Designing a minibinder against a SnoaL-like domain-containing protein

The target was a SnoaL-like domain-containing protein from Pseudomonadota.

Target sequence: MTANLEALEQAYRRNGSLYARAMDANEPDLLDGVMTADAVIESPGAVMDGIAAIRACPGMLREMFQSTQHLVHNQTVEQLSDTEARGETYCTASHILPPSGEGQPYSALVWAIRYQDQLRLVDGVWKIAKRALVLDWTETRPVDFSGRQGA

Starting binder sequence: SKQEEILKKAKEKMKKMNKIFRSPDGEFDVDELVEENKDEVKAKLDRLEKGGVDEETSVRAIFVLLFQLMFDEFQR

Structure prediction before any mutation:
Amino acid sequence: MTANLEALEQAYRRNGSLYARAMDANEPDLLDGVMTADAVIESPGAVMDGIAAIRACPGMLREMFQSTQHLVHNQTVEQLSDTEARGETYCTASHILPPSGEGQPYSALVWAIRYQDQLRLVDGVWKIAKRALVLDWTETRPVDFSGRQGA
Amino acid sequence: SKQEEILKKAKEKMKKMNKIFRSPDGEFDVDELVEENKDEVKAKLDRLEKGGVDEETSVRAIFVLLFQLMFDEFQR
Repeated sequence: MTANLEALEQAYRRNGSLYARAMDANEPDLLDGVMTADAVIESPGAVMDGIAAIRACPGMLREMFQSTQHLVHNQTVEQLSDTEARGETYCTASHILPPSGEGQPYSALVWAIRYQDQLRLVDGVWKIAKRALVLDWTETRPVDFSGRQGA
Repeated sequence: SKQEEILKKAKEKMKKMNKIFRSPDGEFDVDELVEENKDEVKAKLDRLEKGGVDEETSVRAIFVLLFQLMFDEFQR
């Protein structure tokens, strides 16, 4: 059982990194290996019900923001049964807002997030079946976006 | 007006988004959201116009504002 927990922890860390990459690099295909087909992401402002809705999220972020960066921090995860687990991921999600005028600095909208996750073992792969986004606080700060990446 | 067209396009983007992602409370009325926040929406449109921001970027900026207002409503 100790080896199973280490494998679960590694899988959950990998899932967190791939989720962030899918969102920030607009690579929705990565989400197929991270989320179950029937996965639900719940947030205060929207519910993404099923893999098709979840796969639409990276593109929507590109329609809204100049750039995004999801930093995946501490995680804890515990196995509940042979096929079910529960996890939590701390994340800082930064979003560069569209400019509001000539000569104005760019602003970053920063979300302090906890993802509260239910995982399921599917064909030998741990995937997220439910992700609840808990928004602990937000901040908006001026930034220098002169290194324009993803413009 | 240009501001009216920018707002119309941003509302269309918001409505399209709501067809893909369902609202936590079911039905969500974008037109009511704008009316409830009309002073803030107008202020943003004025700043964008004064700042010389092009139409496409202005539409995105208003879309983001509406999303934030919707999010704040559900966050309470």

All structures and binding outcomes described here were predicted from computer models, and none was measured.

1. The mutation F71D, in the binder's third helix, was predicted to bind worse than the starting design. The phenylalanine had rested against the target's P44, G45, W111 and L135, whereas the aspartate found no lasting partner, and the binder's nearby F67 also lost touch with W111. A short, charged side chain was probably a poor match for this largely nonpolar patch.

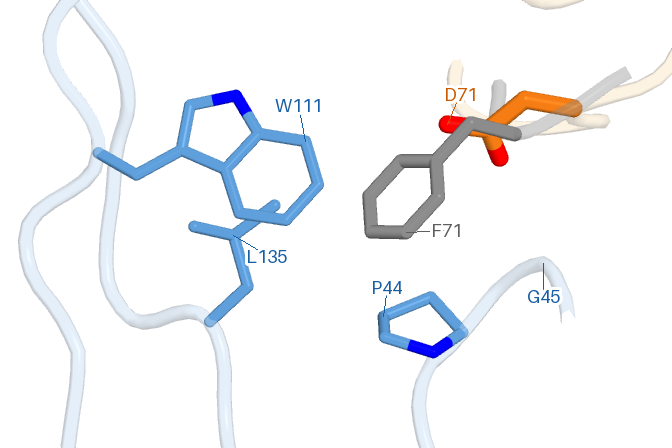
Binder mutation F71D beside target P44, G45, W111 and L135, with the old side chain in gray, the new one in orange and the target's residues in blue. Dashes in these pictures mark polar contacts in a single prediction; the discussion ignores those that don't recur across predictions.

2. M17F, in the binder's first helix, left predicted binding essentially unchanged, and the starting design was kept. Methionine and phenylalanine both lay against the target's M60, although the binder's R22 and P24 lost some packing along the target's A46–V47 strand. The site appeared to accept either large hydrophobic side chain without rewarding the ring.

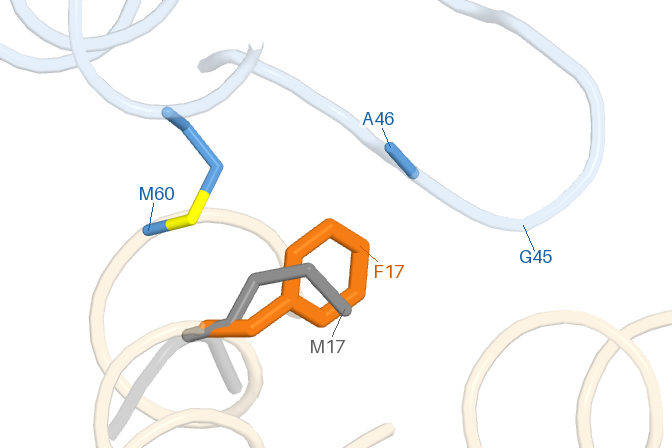
Binder mutation M17F with target G45, A46 and M60.

3. The variant combining R22S and R60V ranked far lower. The binder's R22, in the loop after the first helix, had made a backbone hydrogen bond to the target's V47 and a salt bridge to D49. Its R60, in the third helix, had hydrogen-bonded to the target's Q66 and E63 backbone while leaning on P98. The variant could not be placed reliably on the target. Neither short replacement has arginine's reach or charge, but their separate effects could not be told apart.

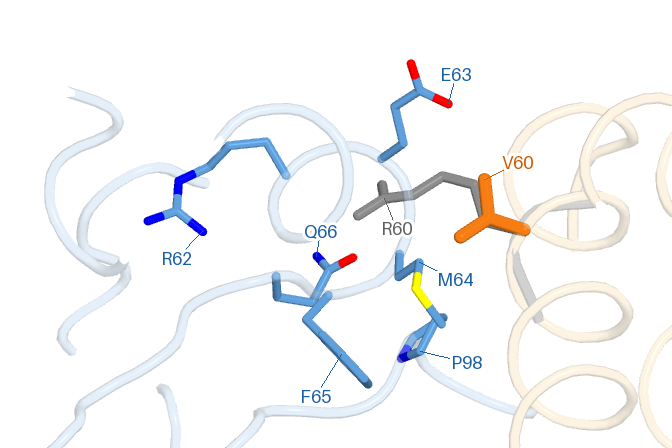
Binder mutation R60V, with the variant overlaid on the earlier design's pose, near target E63, M64, F65, Q66 and P98.

4. V64K was computed to be strongly unfavorable. The valine, in the binder's third helix, had nestled among the target's M64, F65 and P98, and with lysine there the model settled on no dependable binding arrangement. Burying a long, charged side chain among nonpolar groups is costly, which likely explained the result.

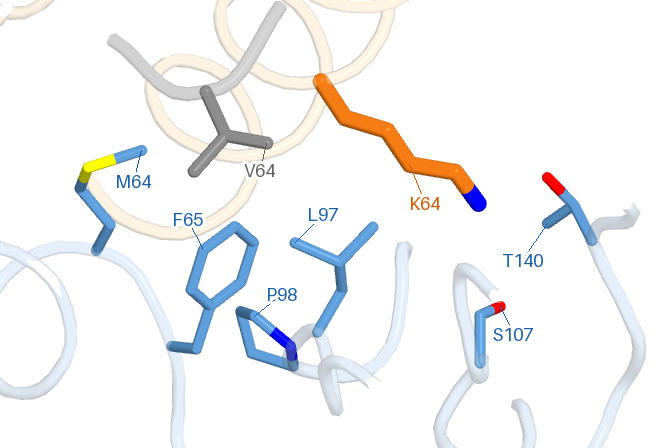
Binder mutation V64K among target M64, F65, L97 and P98.

5. Together, R22F and F74M were predicted to destabilize the complex greatly. Phenylalanine at binder position 22 could not form the salt bridge to the target's D49, and methionine at position 74, near the end of the third helix, replaced a ring that had covered the target's P44 and G45. The variant's position on the target was too uncertain to read new contacts from, and either mutation could have been responsible.

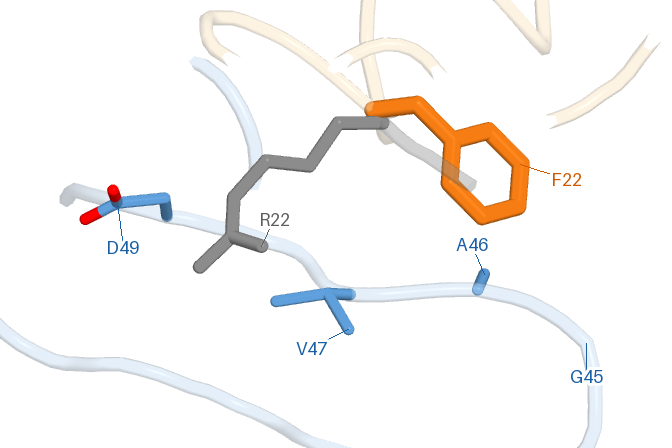
Binder mutation R22F beside target G45, A46, V47 and D49.

6. F74Y ranked about level with the starting design, which remained the best design so far. The tyrosine covered the target's P44 and G45 just as the phenylalanine had. Glycine leaves the backbone exposed, offering a flat surface to an aromatic ring, and the added hydroxyl seemed neither to help nor to interfere.

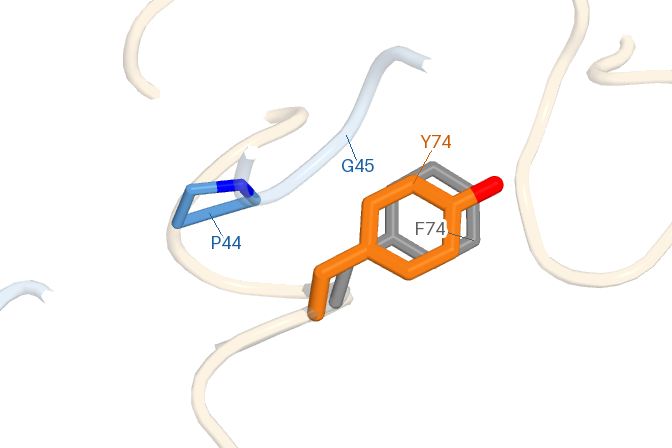
Binder mutation F74Y next to target P44 and G45.

7. With F63M, the binder was predicted to bind worse. This third-helix phenylalanine had bridged the target's M60 and M64, which lie on one face of a helix, but the methionine reached only M64. The binder's P24 also slipped away from the target's V47. Sulfur and aromatic rings interact well, and the broad ring probably spanned these methionines better than a narrow, flexible chain could.

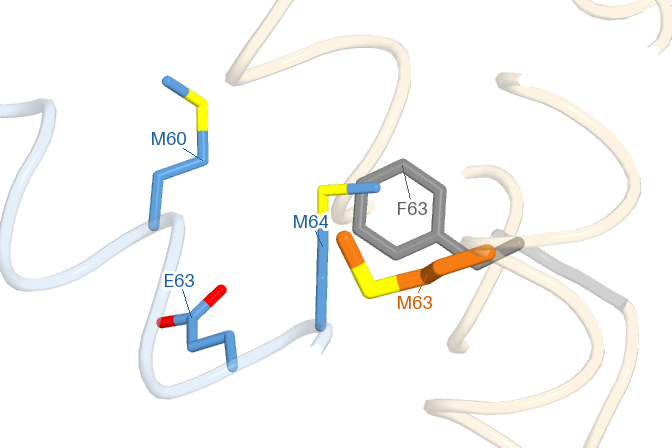
Binder mutation F63M with target M60, E63 and M64.

8. R60L, made alone, ranked far lower, and no trustworthy model of the complex emerged. Leucine could in principle have touched the target's P98, but its side chain could not replace the arginine's hydrogen bonds to the target's Q66 and E63 backbone. Losing this binder arginine was thus enough for a large predicted penalty, suggesting that its polar tip mattered as well as its bulk.

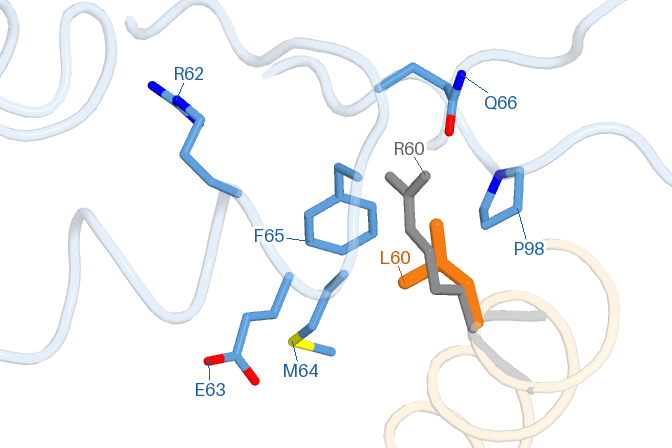
Binder mutation R60L, shown on the earlier design's pose, near target E63, M64, F65, Q66 and P98.

9. The pair T57D and Q75S, at opposite ends of the binder's third helix, was predicted to bind much worse. The threonine had touched the target's P99, while the aspartate sat against P98, which the binder's V64 gave up for L97. The glutamine had hydrogen-bonded to the backbone of the target's L135, while the shorter serine only grazed P44. A new salt bridge from the binder's K16 to the target's E63 did not compensate. Both the charge beside the prolines and the lost hydrogen bond may have contributed.

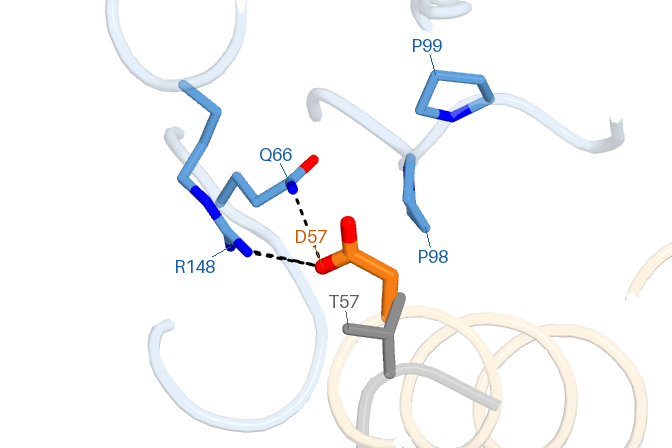
Binder mutation T57D near target Q66, P98 and P99.

10. R22Q was computed to be unfavorable. The glutamine kept the backbone hydrogen bond to the target's V47, but lost the packing against that residue and the salt bridge to D49, and the binder's P24 parted from the target's A46. This single mutation suggested that the arginine side chain added something beyond backbone pairing, most likely its charge and length. The earlier paired mutations at this position fit that reading.

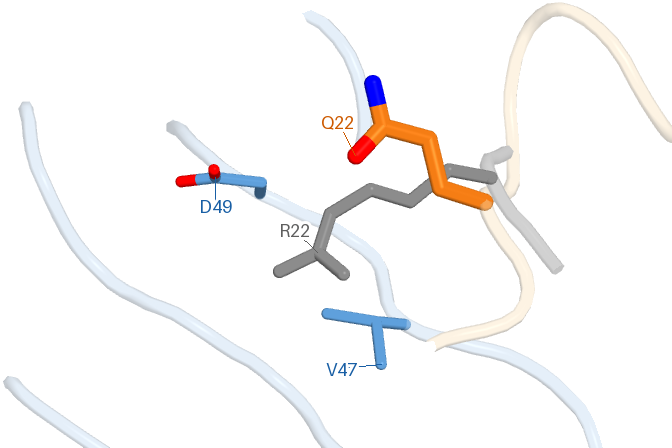
Binder mutation R22Q beside target V47 and D49.

11. Q68I was predicted to stabilize the complex and became the best design so far, so it was carried forward. Both side chains, from the binder's third helix, lay against the target's L109, on a strand. The partner stayed the same while the chemistry changed: isoleucine presumably made a better hydrophobic match to leucine and avoided partly burying a polar amide.

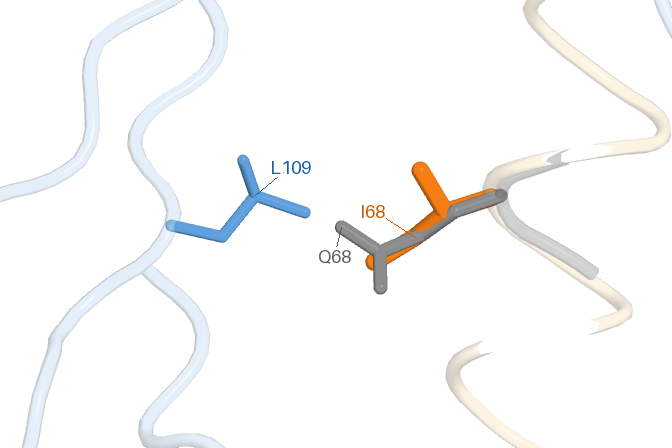
Binder mutation Q68I next to target L109.

12. M17S with I20N, both in the binder's first helix, ranked far below the Q68I design. The serine scarcely reached the target's M60, where the methionine had rested, and the asparagine put a polar group against A53 and A56, where isoleucine had touched A53. The binder's F21 also lost the target's A56 and C57, and its R60 lost the hydrogen bond to the target's E63 backbone. Taken together, the mutations probably left the nonpolar face of this target helix poorly covered.

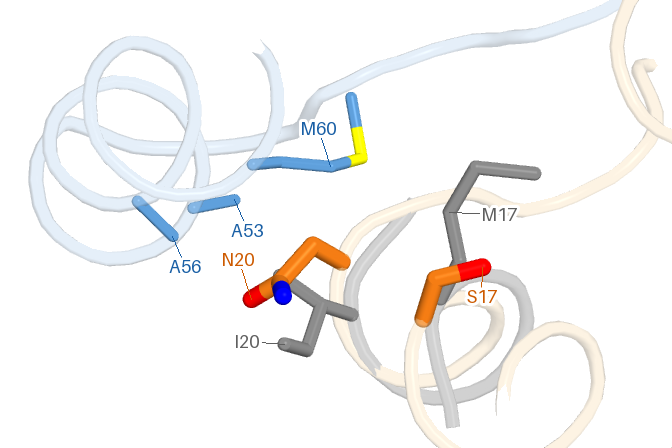
Binder mutations I20N and M17S with target A53, A56 and M60.

13. Combining T57I and V64R was predicted to destabilize the complex severely, and the binder's placement became uncertain. Isoleucine replaced the threonine beside the target's P99, and arginine replaced the valine enclosed by the target's M64, F65 and P98. Given the result with V64K alone, the large charged side chain was the likelier cause, though the effect of T57I remained unknown.

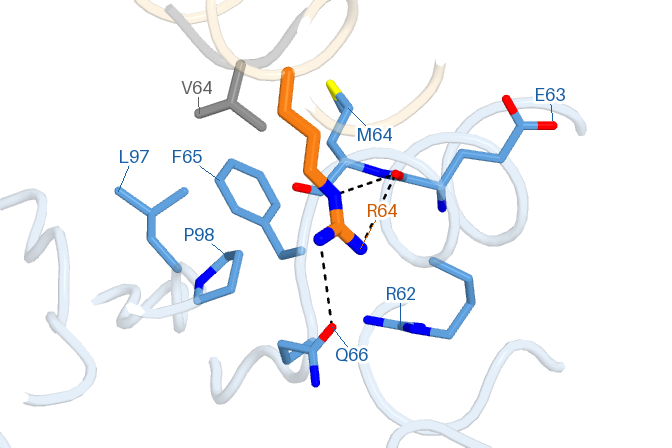
Binder mutation V64R among target M64, F65, L97 and P98.

14. R47M and F71L together made no appreciable difference to predicted binding, and neither was kept. In the binder's second helix, methionine settled against the target's S100, which the arginine had only brushed. In the Q68I design, the binder's F71 had touched the target's S43, P44, G45 and W111; leucine retained only P44 and W111, and the binder's Q75 lost its hydrogen bond to the target's L135. Gains and losses may have canceled, but position 71 did not seem to require a ring.

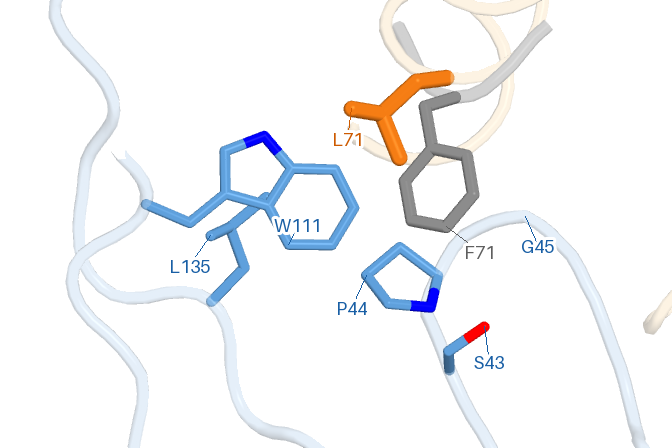
Binder mutation F71L near target S43, P44, G45, W111 and L135.

15. A61V ranked lower than the best design so far. Alanine and valine, in the binder's third helix, both touched the target's P98, but the neighboring binder R60 stopped resting against the target's E63. The contacts explained little here. Valine may have crowded a close fit, and its branched side chain is also less suited to a helix than alanine.

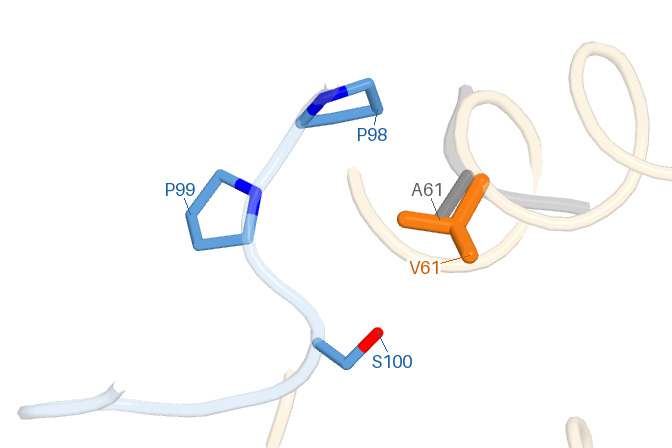
Binder mutation A61V beside target P98, P99 and S100.

16. The F63L variant was predicted to bind worse. Like methionine before it, leucine kept the target's M64 but lost M60. The binder's R60 also shifted, giving up packing against the target's E63 and M64 while gaining a hydrogen bond to the F65 backbone. With both nonaromatic replacements losing the same partner, hydrophobicity alone appeared insufficient at binder position 63.

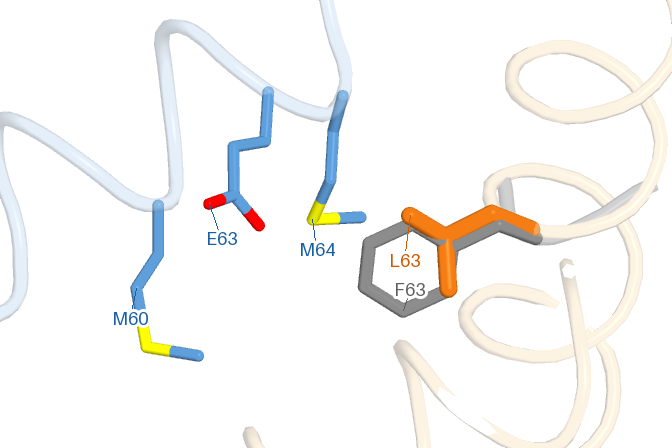
Binder mutation F63L with target M60, E63 and M64.

17. F71V combined with Q75N was computed to be favorable, and both mutations joined Q68I in the best design so far. The binder's valine kept the target's P44 and W111 while giving up S43 and G45. Its asparagine preserved the glutamine's contact with P44 and hydrogen bond to the L135 backbone, and added packing against L135. Smaller side chains may have let the end of the helix sit more snugly, but neither mutation was tested alone, so the credit belonged to the pair.

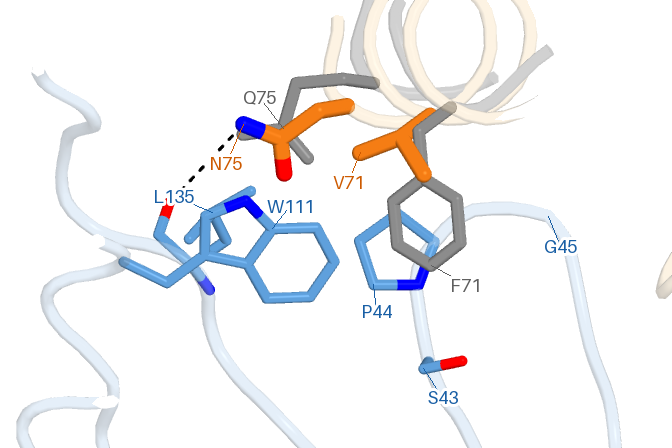
Binder mutations F71V and Q75N near target S43, P44, G45, W111 and L135.

18. Adding F21M and V71I gave a variant that ranked lower. The binder's F21, in the loop after the first helix, had fitted among the target's M48, A56, C57 and M60. Methionine kept M48 and M60 and picked up A46, but lost A56 and C57, while the binder's F63 also lost the target's M60. Isoleucine at position 71 had the same partners as valine. The contacts therefore pointed toward the missing ring, although V71I could have contributed.

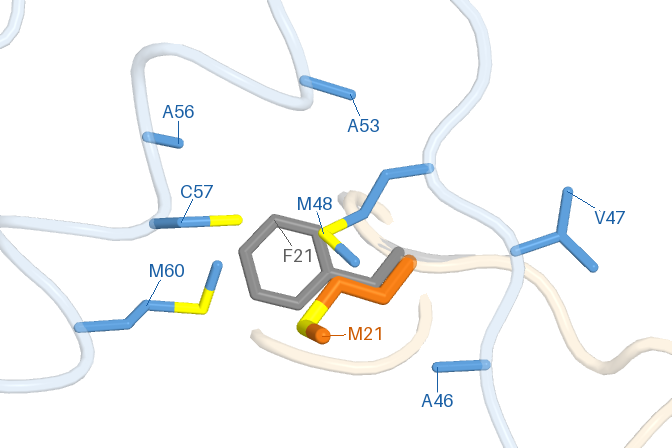
Binder mutation F21M among target A46, M48, A56, C57 and M60.

19. K13F together with F21P was computed to be highly unfavorable, and the model offered no credible bound arrangement. The lysine, in the binder's first helix, had been only marginally in contact with the target's E63, whereas F21 had been lodged between a target strand and helix. Proline removed that ring and constrained the backbone just before the binder's R22, making it the more plausible cause, though the two effects were not separated.

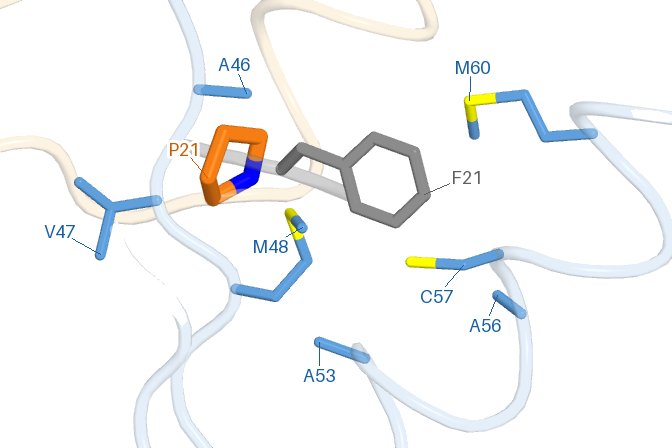
Binder mutation F21P among target A46, V47, M48, A56, C57 and M60.

The best design overall was variant 17, carrying Q68I, F71V and Q75N. It was predicted to bind far better than the starting design, and its interface was modeled with confidence.

Final binder sequence: SKQEEILKKAKEKMKKMNKIFRSPDGEFDVDELVEENKDEVKAKLDRLEKGGVDEETSVRAIFVLLFILMVDEFNR

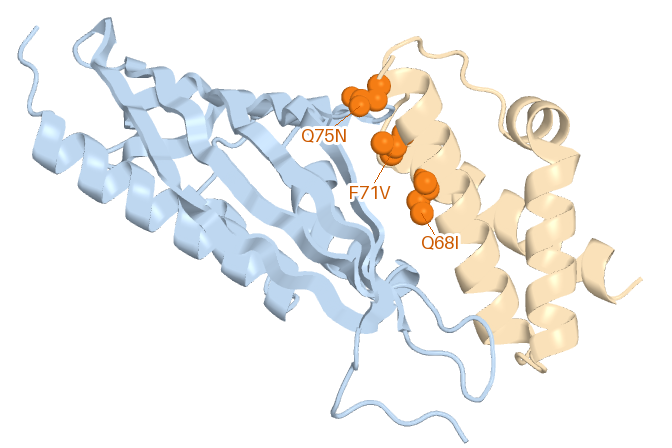
The whole final complex, with the target in pale blue, the binder in pale orange and the side chains that differ from the start as orange spheres.

The predictions favored a largely hydrophobic face on the binder's third helix, with each side chain sized to its site. That meant alanine at binder position 61 against the target's P98, phenylalanine at 63 across the target's M60 and M64, valine at 64 beside the target's F65, and isoleucine at 68 against L109. Toward the end of the helix, they favored valine at 71 by the target's P44 and W111, paired with asparagine at 75 bonding to the L135 backbone. Phenylalanine and tyrosine served equally at 74, over the target's P44 and G45.

Elsewhere, the models favored methionine or phenylalanine at binder position 17 and, on evidence from paired mutations only, a hydrophobic residue at 20 and phenylalanine at 21. They also favored keeping both interface arginines: binder R22 for the salt bridge to the target's D49, and binder R60 for hydrogen bonding around the target's Q66. The changes they disfavored were replacing either arginine, putting a charge at binder position 64 or 71, enlarging position 61, and giving up the ring at position 63.